# Nanobody edits against a PemK/MazF family toxin

The target was a bacterial type II toxin-antitoxin system toxin of the PemK/MazF family.

Target sequence: MRRGTVVLTPFPFTDFSGAKVRPAVVVFRSDRPGDDVILAFVSSVVPPRPLPTDLVVDPSHPHFRETGLKVPSIVKCDKLGTVQRRIILGELGQLSATLLRELDQRLRHALNL

Starting nanobody, numbered sequentially along the chain: QVQLVESGGGLVQAGGSLRLSCAASESIDGALFLGWFRQAPGPEREFVATIRNSNGSTYYRNSVKGRFTISRDNAKNTVYLQMNNMKPEDTAVYYCAAFLQDPEDPNEYELYWGQGTQVTVSS

Co-folded model of the target and the binder:
Amino acid sequence: MRRGTVVLTPFPFTDFSGAKVRPAVVVFRSDRPGDDVILAFVSSVVPPRPLPTDLVVDPSHPHFRETGLKVPSIVKCDKLGTVQRRIILGELGQLSATLLRELDQRLRHALNL
Amino acid sequence: QVQLVESGGGLVQAGGSLRLSCAASESIDGALFLGWFRQAPGPEREFVATIRNSNGSTYYRNSVKGRFTISRDNAKNTVYLQMNNMKPEDTAVYYCAAFLQDPEDPNEYELYWGQGTQVTVSS
Repeated sequence: MRRGTVVLTPFPFTDFSGAKVRPAVVVFRSDRPGDDVILAFVSSVVPPRPLPTDLVVDPSHPHFRETGLKVPSIVKCDKLGTVQRRIILGELGQLSATLLRELDQRLRHALNL
Repeated sequence: QVQLVESGGGLVQAGGSLRLSCAASESIDGALFLGWFRQAPGPEREFVATIRNSNGSTYYRNSVKGRFTISRDNAKNTVYLQMNNMKPEDTAVYYCAAFLQDPEDPNEYELYWGQGTQVTVSS
């Protein structure tokens, strides 16, 4: 799986303590042994004024259906976590090239780069 | 309410094979994924495999990849786990799961679990 893959996971939790799983976006695949990934949290709660670090993924975007998301959502680029790949339960879809470029901009902002 | 019932568990020698079945009480065509999880003695239930209902694509835990195969009967309502070249570390209670969309949040999914079937791999 590559950057911009939308996955199902219990993230931000690292086990199955709840009955629910939710989408996250693969931001980085580690080159270290262990096959870890960095995920960004996805929320269906879109605030009236999204933060500069929020990537709004809206049904009006071209290729929204390819993301596998069902409602207007935000990718919280300031809510990152390194997780073992084993907690990923499947792939929902993929961000478009346009959304990936926007993701990169929000990630740069989140990291003060 | 979807009820999932696993069968096919039992005792097998290392290197052997077992096939697990999971029967659903009603149609599972609305589920996004069907899957298998397992729990060895200890606190953690772990992911084994999922299959996407819409296109049959599969996703596996790395330690079972190439040895286990998840599949679904085209007649519906049954998912299988073919387990080959089994190892003692595969010993666990195996659970079937269905991923159903959360009625309150369309991006979220709830896992509905079966009751489990014991698999024991002797050395």

All structures and binding effects described here were computed, not measured in a laboratory.

Trial 1. As a result of Tyr59 to Trp, Tyr109 to Phe and Leu111 to Ile, predicted affinity increased, and this variant became the incumbent. In CDR2, Trp59 kept the tyrosine's contacts with target Met1 and Ile88 through Gly90, reached Arg85 and Glu91, and donated a hydrogen bond to the Ile88 backbone. In CDR3, both new residues preserved their backbone bonds to the target, and Ile111 added packing against its Ala19 and Lys20. The broad indole was a plausible contributor, though its share was not isolated.

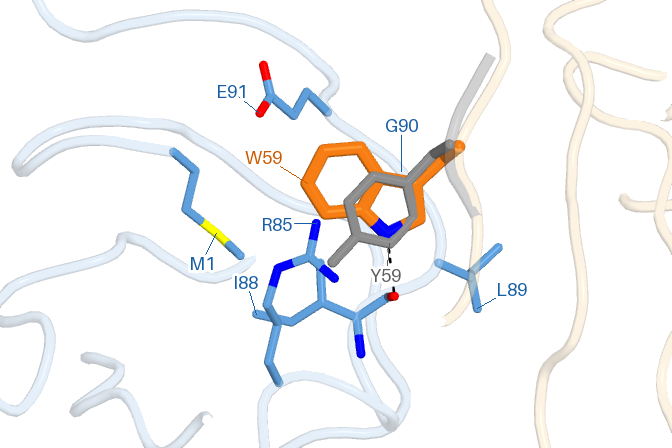
Tyr59 to Trp beside target Met1, Arg85 and Ile88 through Glu91, with the old side chain gray, the new one orange and the target blue. Throughout, dashed lines are the polar contacts of just the one model drawn; the text counts only contacts that most of the models share.

Trial 2. The Asp105 to Thr variant was predicted to be far less able to bind, and the incumbent stayed. The CDR3 aspartate had hydrogen-bonded to target Ser44, whereas threonine only grazed Lys20. Nearby, binder Asn107 lost its bond to the target's Lys70 backbone. Removing a negative charge near these basic residues may have unsettled the loop.

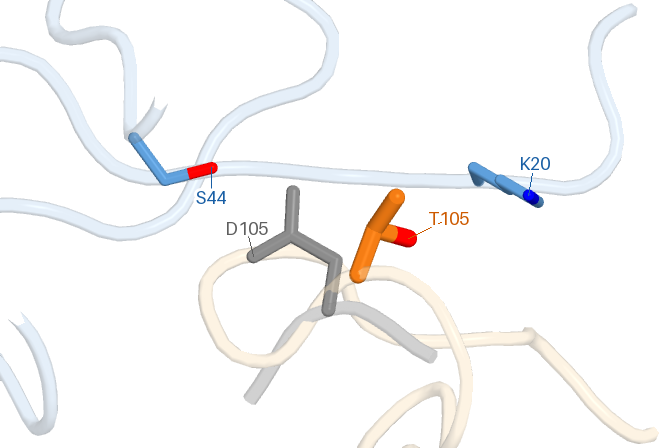
Asp105 to Thr, with target Lys20 and Ser44.

Trial 3. For Phe99 to Leu, Asp105 to Glu and Ile111 to Arg, modelled binding deteriorated sharply relative to the incumbent. The variant could not be placed reliably, so its contacts were unknown. Binder Phe99 and Ile111 had both rested on target Val21, and a charged arginine might have suited that surface poorly, but the cause could not be assigned.

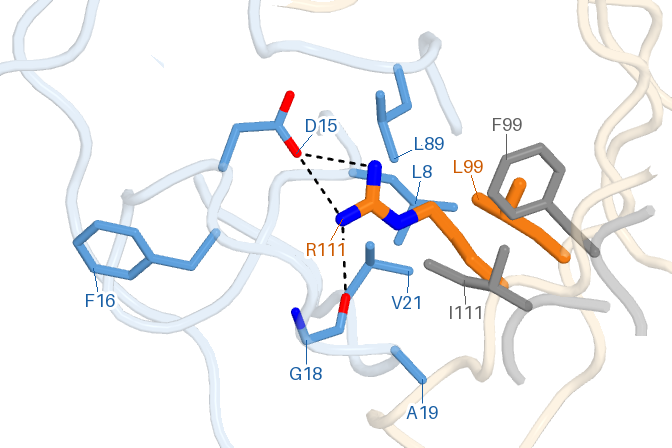
Ile111 to Arg and Phe99 to Leu, with target residues including Phe16, Ala19, Val21 and Leu89.

Trial 4. With Phe33 to Leu in place, predicted binding fell steeply. The CDR1 phenylalanine had spanned target Leu8, Gly90 and Leu92. Leucine kept Leu8 and touched Leu89 but left the other two. Hydrophobicity alone was apparently insufficient, and a flat ring probably lay better over the glycine.

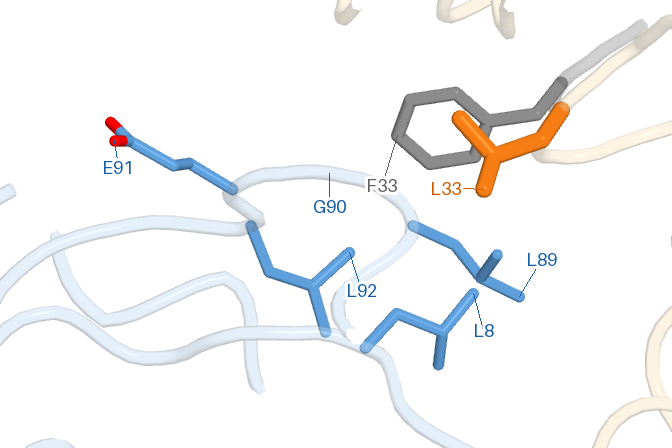
Phe33 to Leu, with target Leu8 and Leu89 through Leu92.

Trial 5. Owing to Phe99 to Pro, Pro106 to Phe and Ile111 to Leu, the modelled complex weakened. Pro99 gave up the packing on target Val21 and Leu89, and Leu111 lost the backbone bond to Ala19. Phe106 still met target Val71 and gained a backbone bond to Ser44, evidently without compensating. Removing one proline and introducing another may have reshaped CDR3.

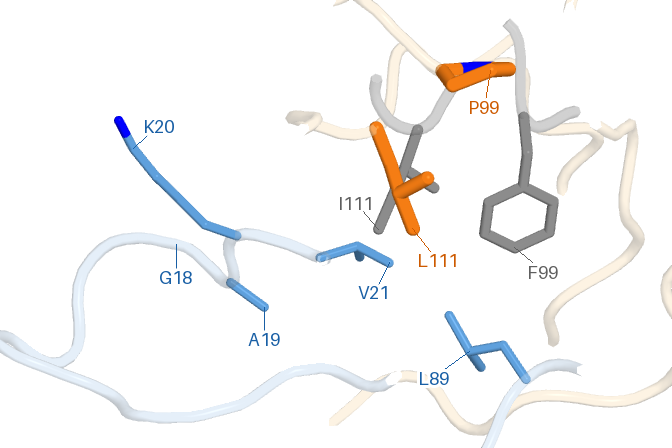
Ile111 to Leu and Phe99 to Pro, with target Gly18 through Val21 and Leu89.

Trial 6. As a result of Thr50 to Ile, computed affinity decreased greatly. The CDR2 threonine had both packed against target Leu89 and hydrogen-bonded to its backbone, and isoleucine could only pack. Binder Trp59 also lost its hold on target Ile88. The small hydroxyl-bearing side chain probably kept CDR2 in register with this loop.

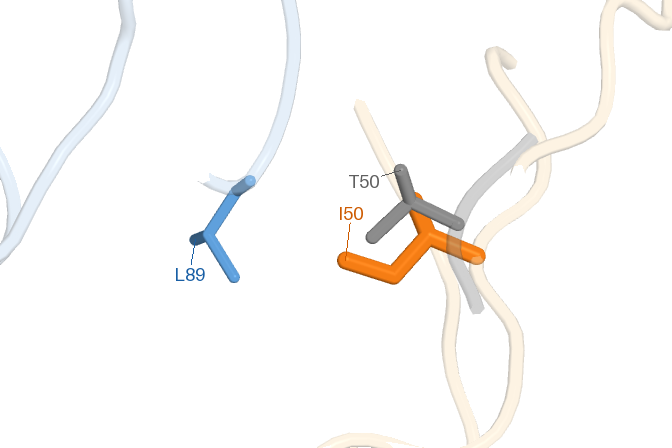
Thr50 to Ile, with target Leu89.

Trial 7. The variant combining Trp59 to Asn, Asn107 to Asp and Glu108 to Asn was predicted to be much less able to bind. No dependable arrangement of the complex emerged. The edits removed the large indole and the carboxylate that had paired with target Lys20 and Arg22, and put a charge beside target Pro23. Any of these might have contributed.

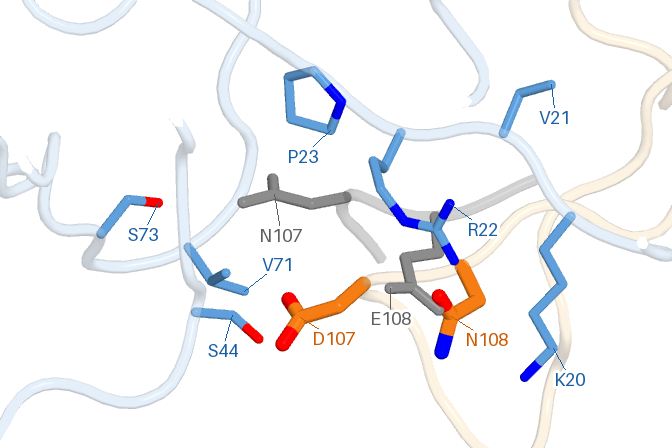
Asn107 to Asp and Glu108 to Asn, laid onto the incumbent's pose, with target residues including Lys20, Arg22, Pro23 and Ser73.

Trial 8. For Phe99 to Leu, Glu108 to Arg and Glu110 to Tyr, predicted binding deteriorated severely. Again the binder's placement was uncertain. Both glutamates had lain against target Lys20, so losing them and adding a positive charge plausibly caused repulsion, although an effect of Leu99 could not be excluded.

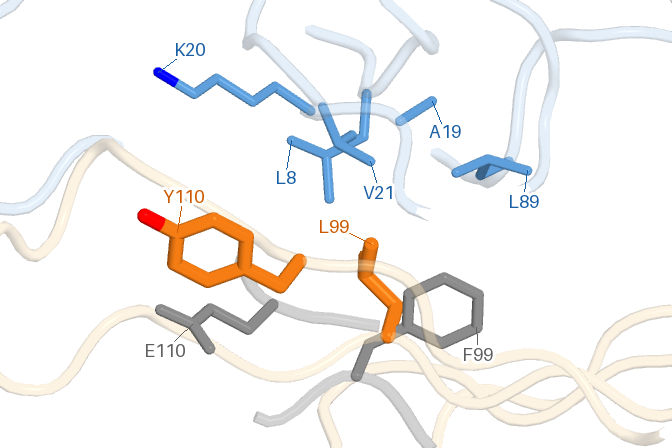
Phe99 to Leu and Glu110 to Tyr, with target Leu8, Ala19, Lys20, Val21 and Leu89.

Trial 9. With Trp59 to Glu, Pro106 to Gln and Ile111 to Asp in place, modelled binding fell a long way. There was no trustworthy structure to inspect. Each edit replaced a packing residue with a polar or charged one, and burying these against target Leu89, Val71 and Val21, respectively, would probably have been costly.

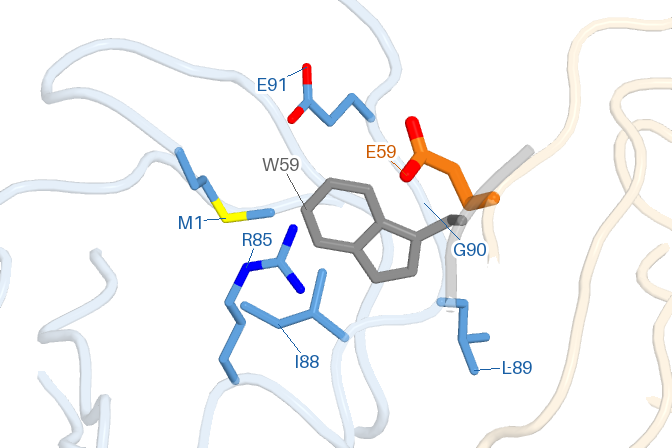
Trp59 to Glu, with target Met1, Arg85 and Ile88 through Glu91.

Trial 10. Owing to Arg52 to Lys, Phe99 to Ile and Asn107 to Leu, the predicted complex strengthened, giving a new incumbent. Leu107 traded the asparagine's hydrogen bonds to target Lys70 and Ser73 for packing across Val42, Ser43, Ser44 and Val71, while retaining Pro23. Lys52 bonded to the target backbone at Leu92 as well as Glu91. Ile99 made only glancing contact, and binder Asp105 lost its bond to Ser44, so neither that bond nor the ring at 99 appeared essential. The leucine's nonpolar fit was an attractive explanation, but it was not tested alone.

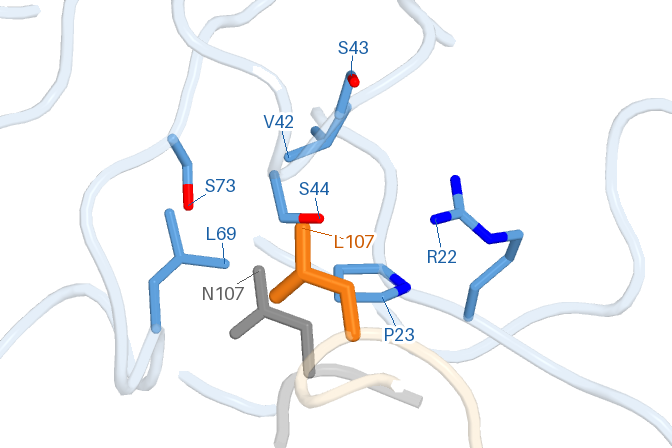
Asn107 to Leu, with target residues including Pro23, Val42, Ser43, Ser44 and Ser73.

Trial 11. As a result of Phe33 to Met, Trp59 to Tyr and Ile111 to Phe, predicted affinity decreased. Met33 touched only target Gly90, and Tyr59 lost Arg85 and the bond to the Ile88 backbone. Phe111 reached target Phe16, Val21 and Leu89 but surrendered the backbone bond to Ala19. The added packing apparently did not cover these losses.

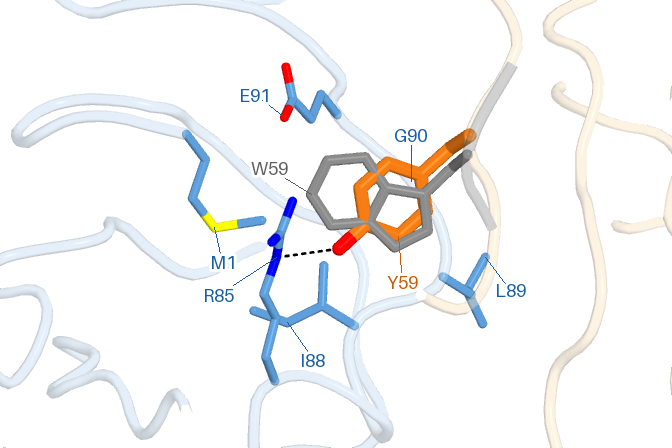
Trp59 to Tyr, with target Met1, Arg85 and Ile88 through Glu91.

Trial 12. The Ser54 to Asp variant was predicted to be better able to bind and became the incumbent. Neither residue at this CDR2 position made lasting contact with the target. Nearby, binder Lys52 exchanged its backbone-directed hydrogen bonds for packing on target Leu92. The contacts did not explain the gain, which may have come indirectly from loop shape or charge.

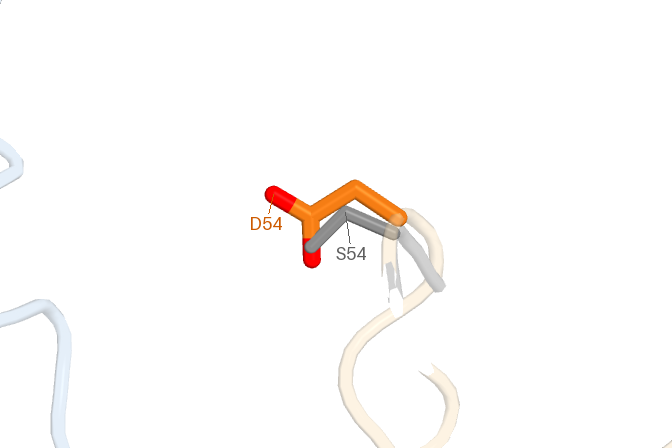
Ser54 to Asp, with no target residue close enough to be drawn.

Trial 13. For Trp59 to Asn, Asp105 to Gln and Leu107 to Ser, computed binding deteriorated markedly. Asn59 kept the bond to the target's Ile88 backbone but none of the packing, suggesting that the bond could not substitute for the ring. Gln105 lost the salt bridge that the aspartate had by then formed with target Arg22. Ser107 touched and hydrogen-bonded to target Ser44 but vacated the rest of the leucine's patch.

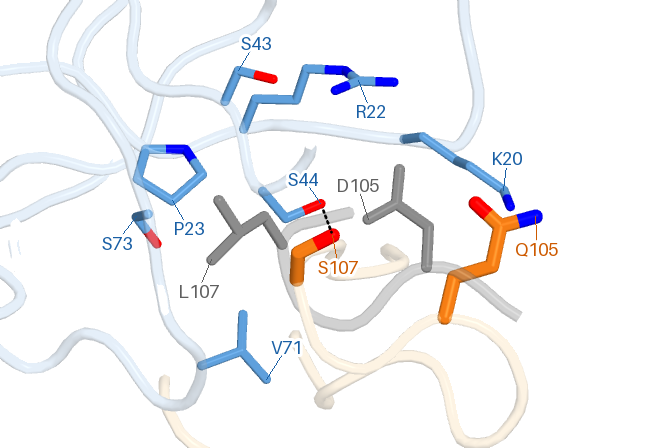
Leu107 to Ser and Asp105 to Gln, with target residues including Arg22, Pro23, Ser44 and Val71.

Trial 14. With Phe109 to Tyr in place, predicted binding stayed about level, and the incumbent was retained. Tyrosine kept the packing on target Leu8 and the backbone bond to Val21, though it no longer packed against that valine. The hydroxyl seemed to matter little, which also suggested that the first trial's gain came from its other edits.

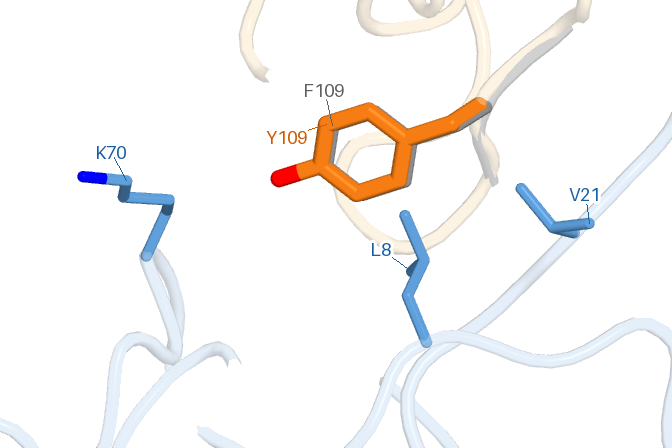
Phe109 to Tyr, with target Leu8, Val21 and Lys70.

Trial 15. Owing to Phe109 to Leu, the modelled complex weakened. Leucine made the same contacts with target Leu8 and Val21, so these did not account for the decline. Elsewhere, binder Phe33 lost target Leu89 and binder Leu107 lost Val42. An aromatic ring at 109, whether phenylalanine or tyrosine, may have supported the surrounding packing better.

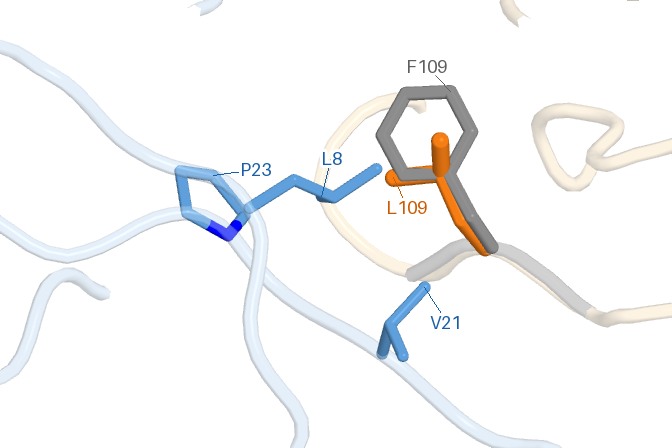
Phe109 to Leu, with target Leu8, Val21 and Pro23.

Trial 16. As a result of Leu32 to Asp, Asp105 to Tyr and Ile111 to Val, predicted affinity decreased, leaving the incumbent in place. Asp32 exchanged packing on target Leu92 for a salt bridge with Lys70, while Tyr105 lost the Arg22 salt bridge and found no stable partner. Val111 kept the backbone bond to target Ala19 and added Val21, so the other edits seemed the likelier causes.

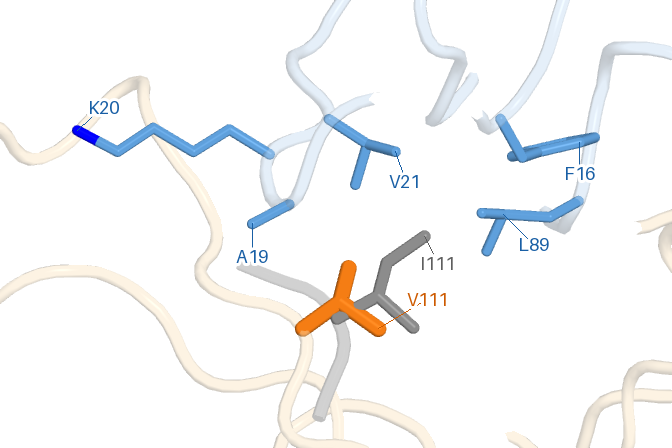
Ile111 to Val, with target Phe16, Ala19, Lys20, Val21 and Leu89.

The best design was that of trial 12, carrying Lys52, Asp54, Trp59, Ile99, Leu107, Phe109 and Ile111. Its interface was modelled with confidence, and it was predicted to bind far better than the start.

Final sequence: QVQLVESGGGLVQAGGSLRLSCAASESIDGALFLGWFRQAPGPEREFVATIKNDNGSTWYRNSVKGRFTISRDNAKNTVYLQMNNMKPEDTAVYYCAAILQDPEDPLEFEIYWGQGTQVTVSS

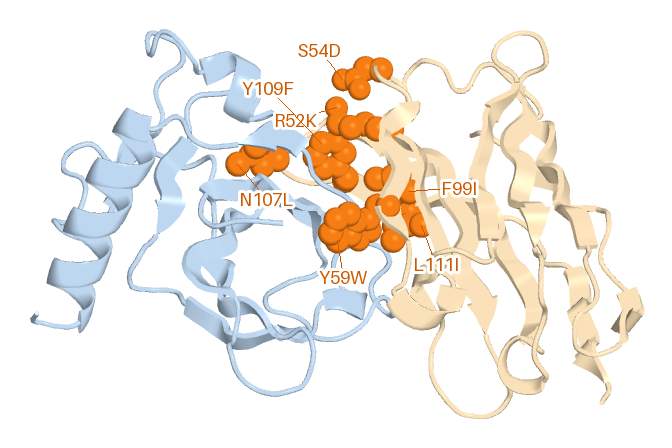
The final complex, with the target pale blue, the binder pale orange and side chains differing from the start as orange spheres.

Around target Leu8 and Ile88 through Leu92, the predictions favored broad rings at binder positions 33 and 59, with Thr50 bonding to the Leu89 backbone. Along target Ala19 to Val21, they favored backbone pairing by an aromatic residue at 109 and isoleucine at 111. Acidic CDR3 residues, particularly Asp105 and Glu108, suited target Lys20 and Arg22, and the nonpolar Leu107 suited the patch around Pro23, Val42 and Val71. Asp54 was favored without direct contact.

The clearest changes to avoid, each tested alone, were leucine at 33 or 109, isoleucine at 50 and threonine at 105. With less certainty, since the edits came in groups, the predictions disfavored polar or charged replacements at 59 and 111, and a positive charge facing the target's Lys20 and Arg22.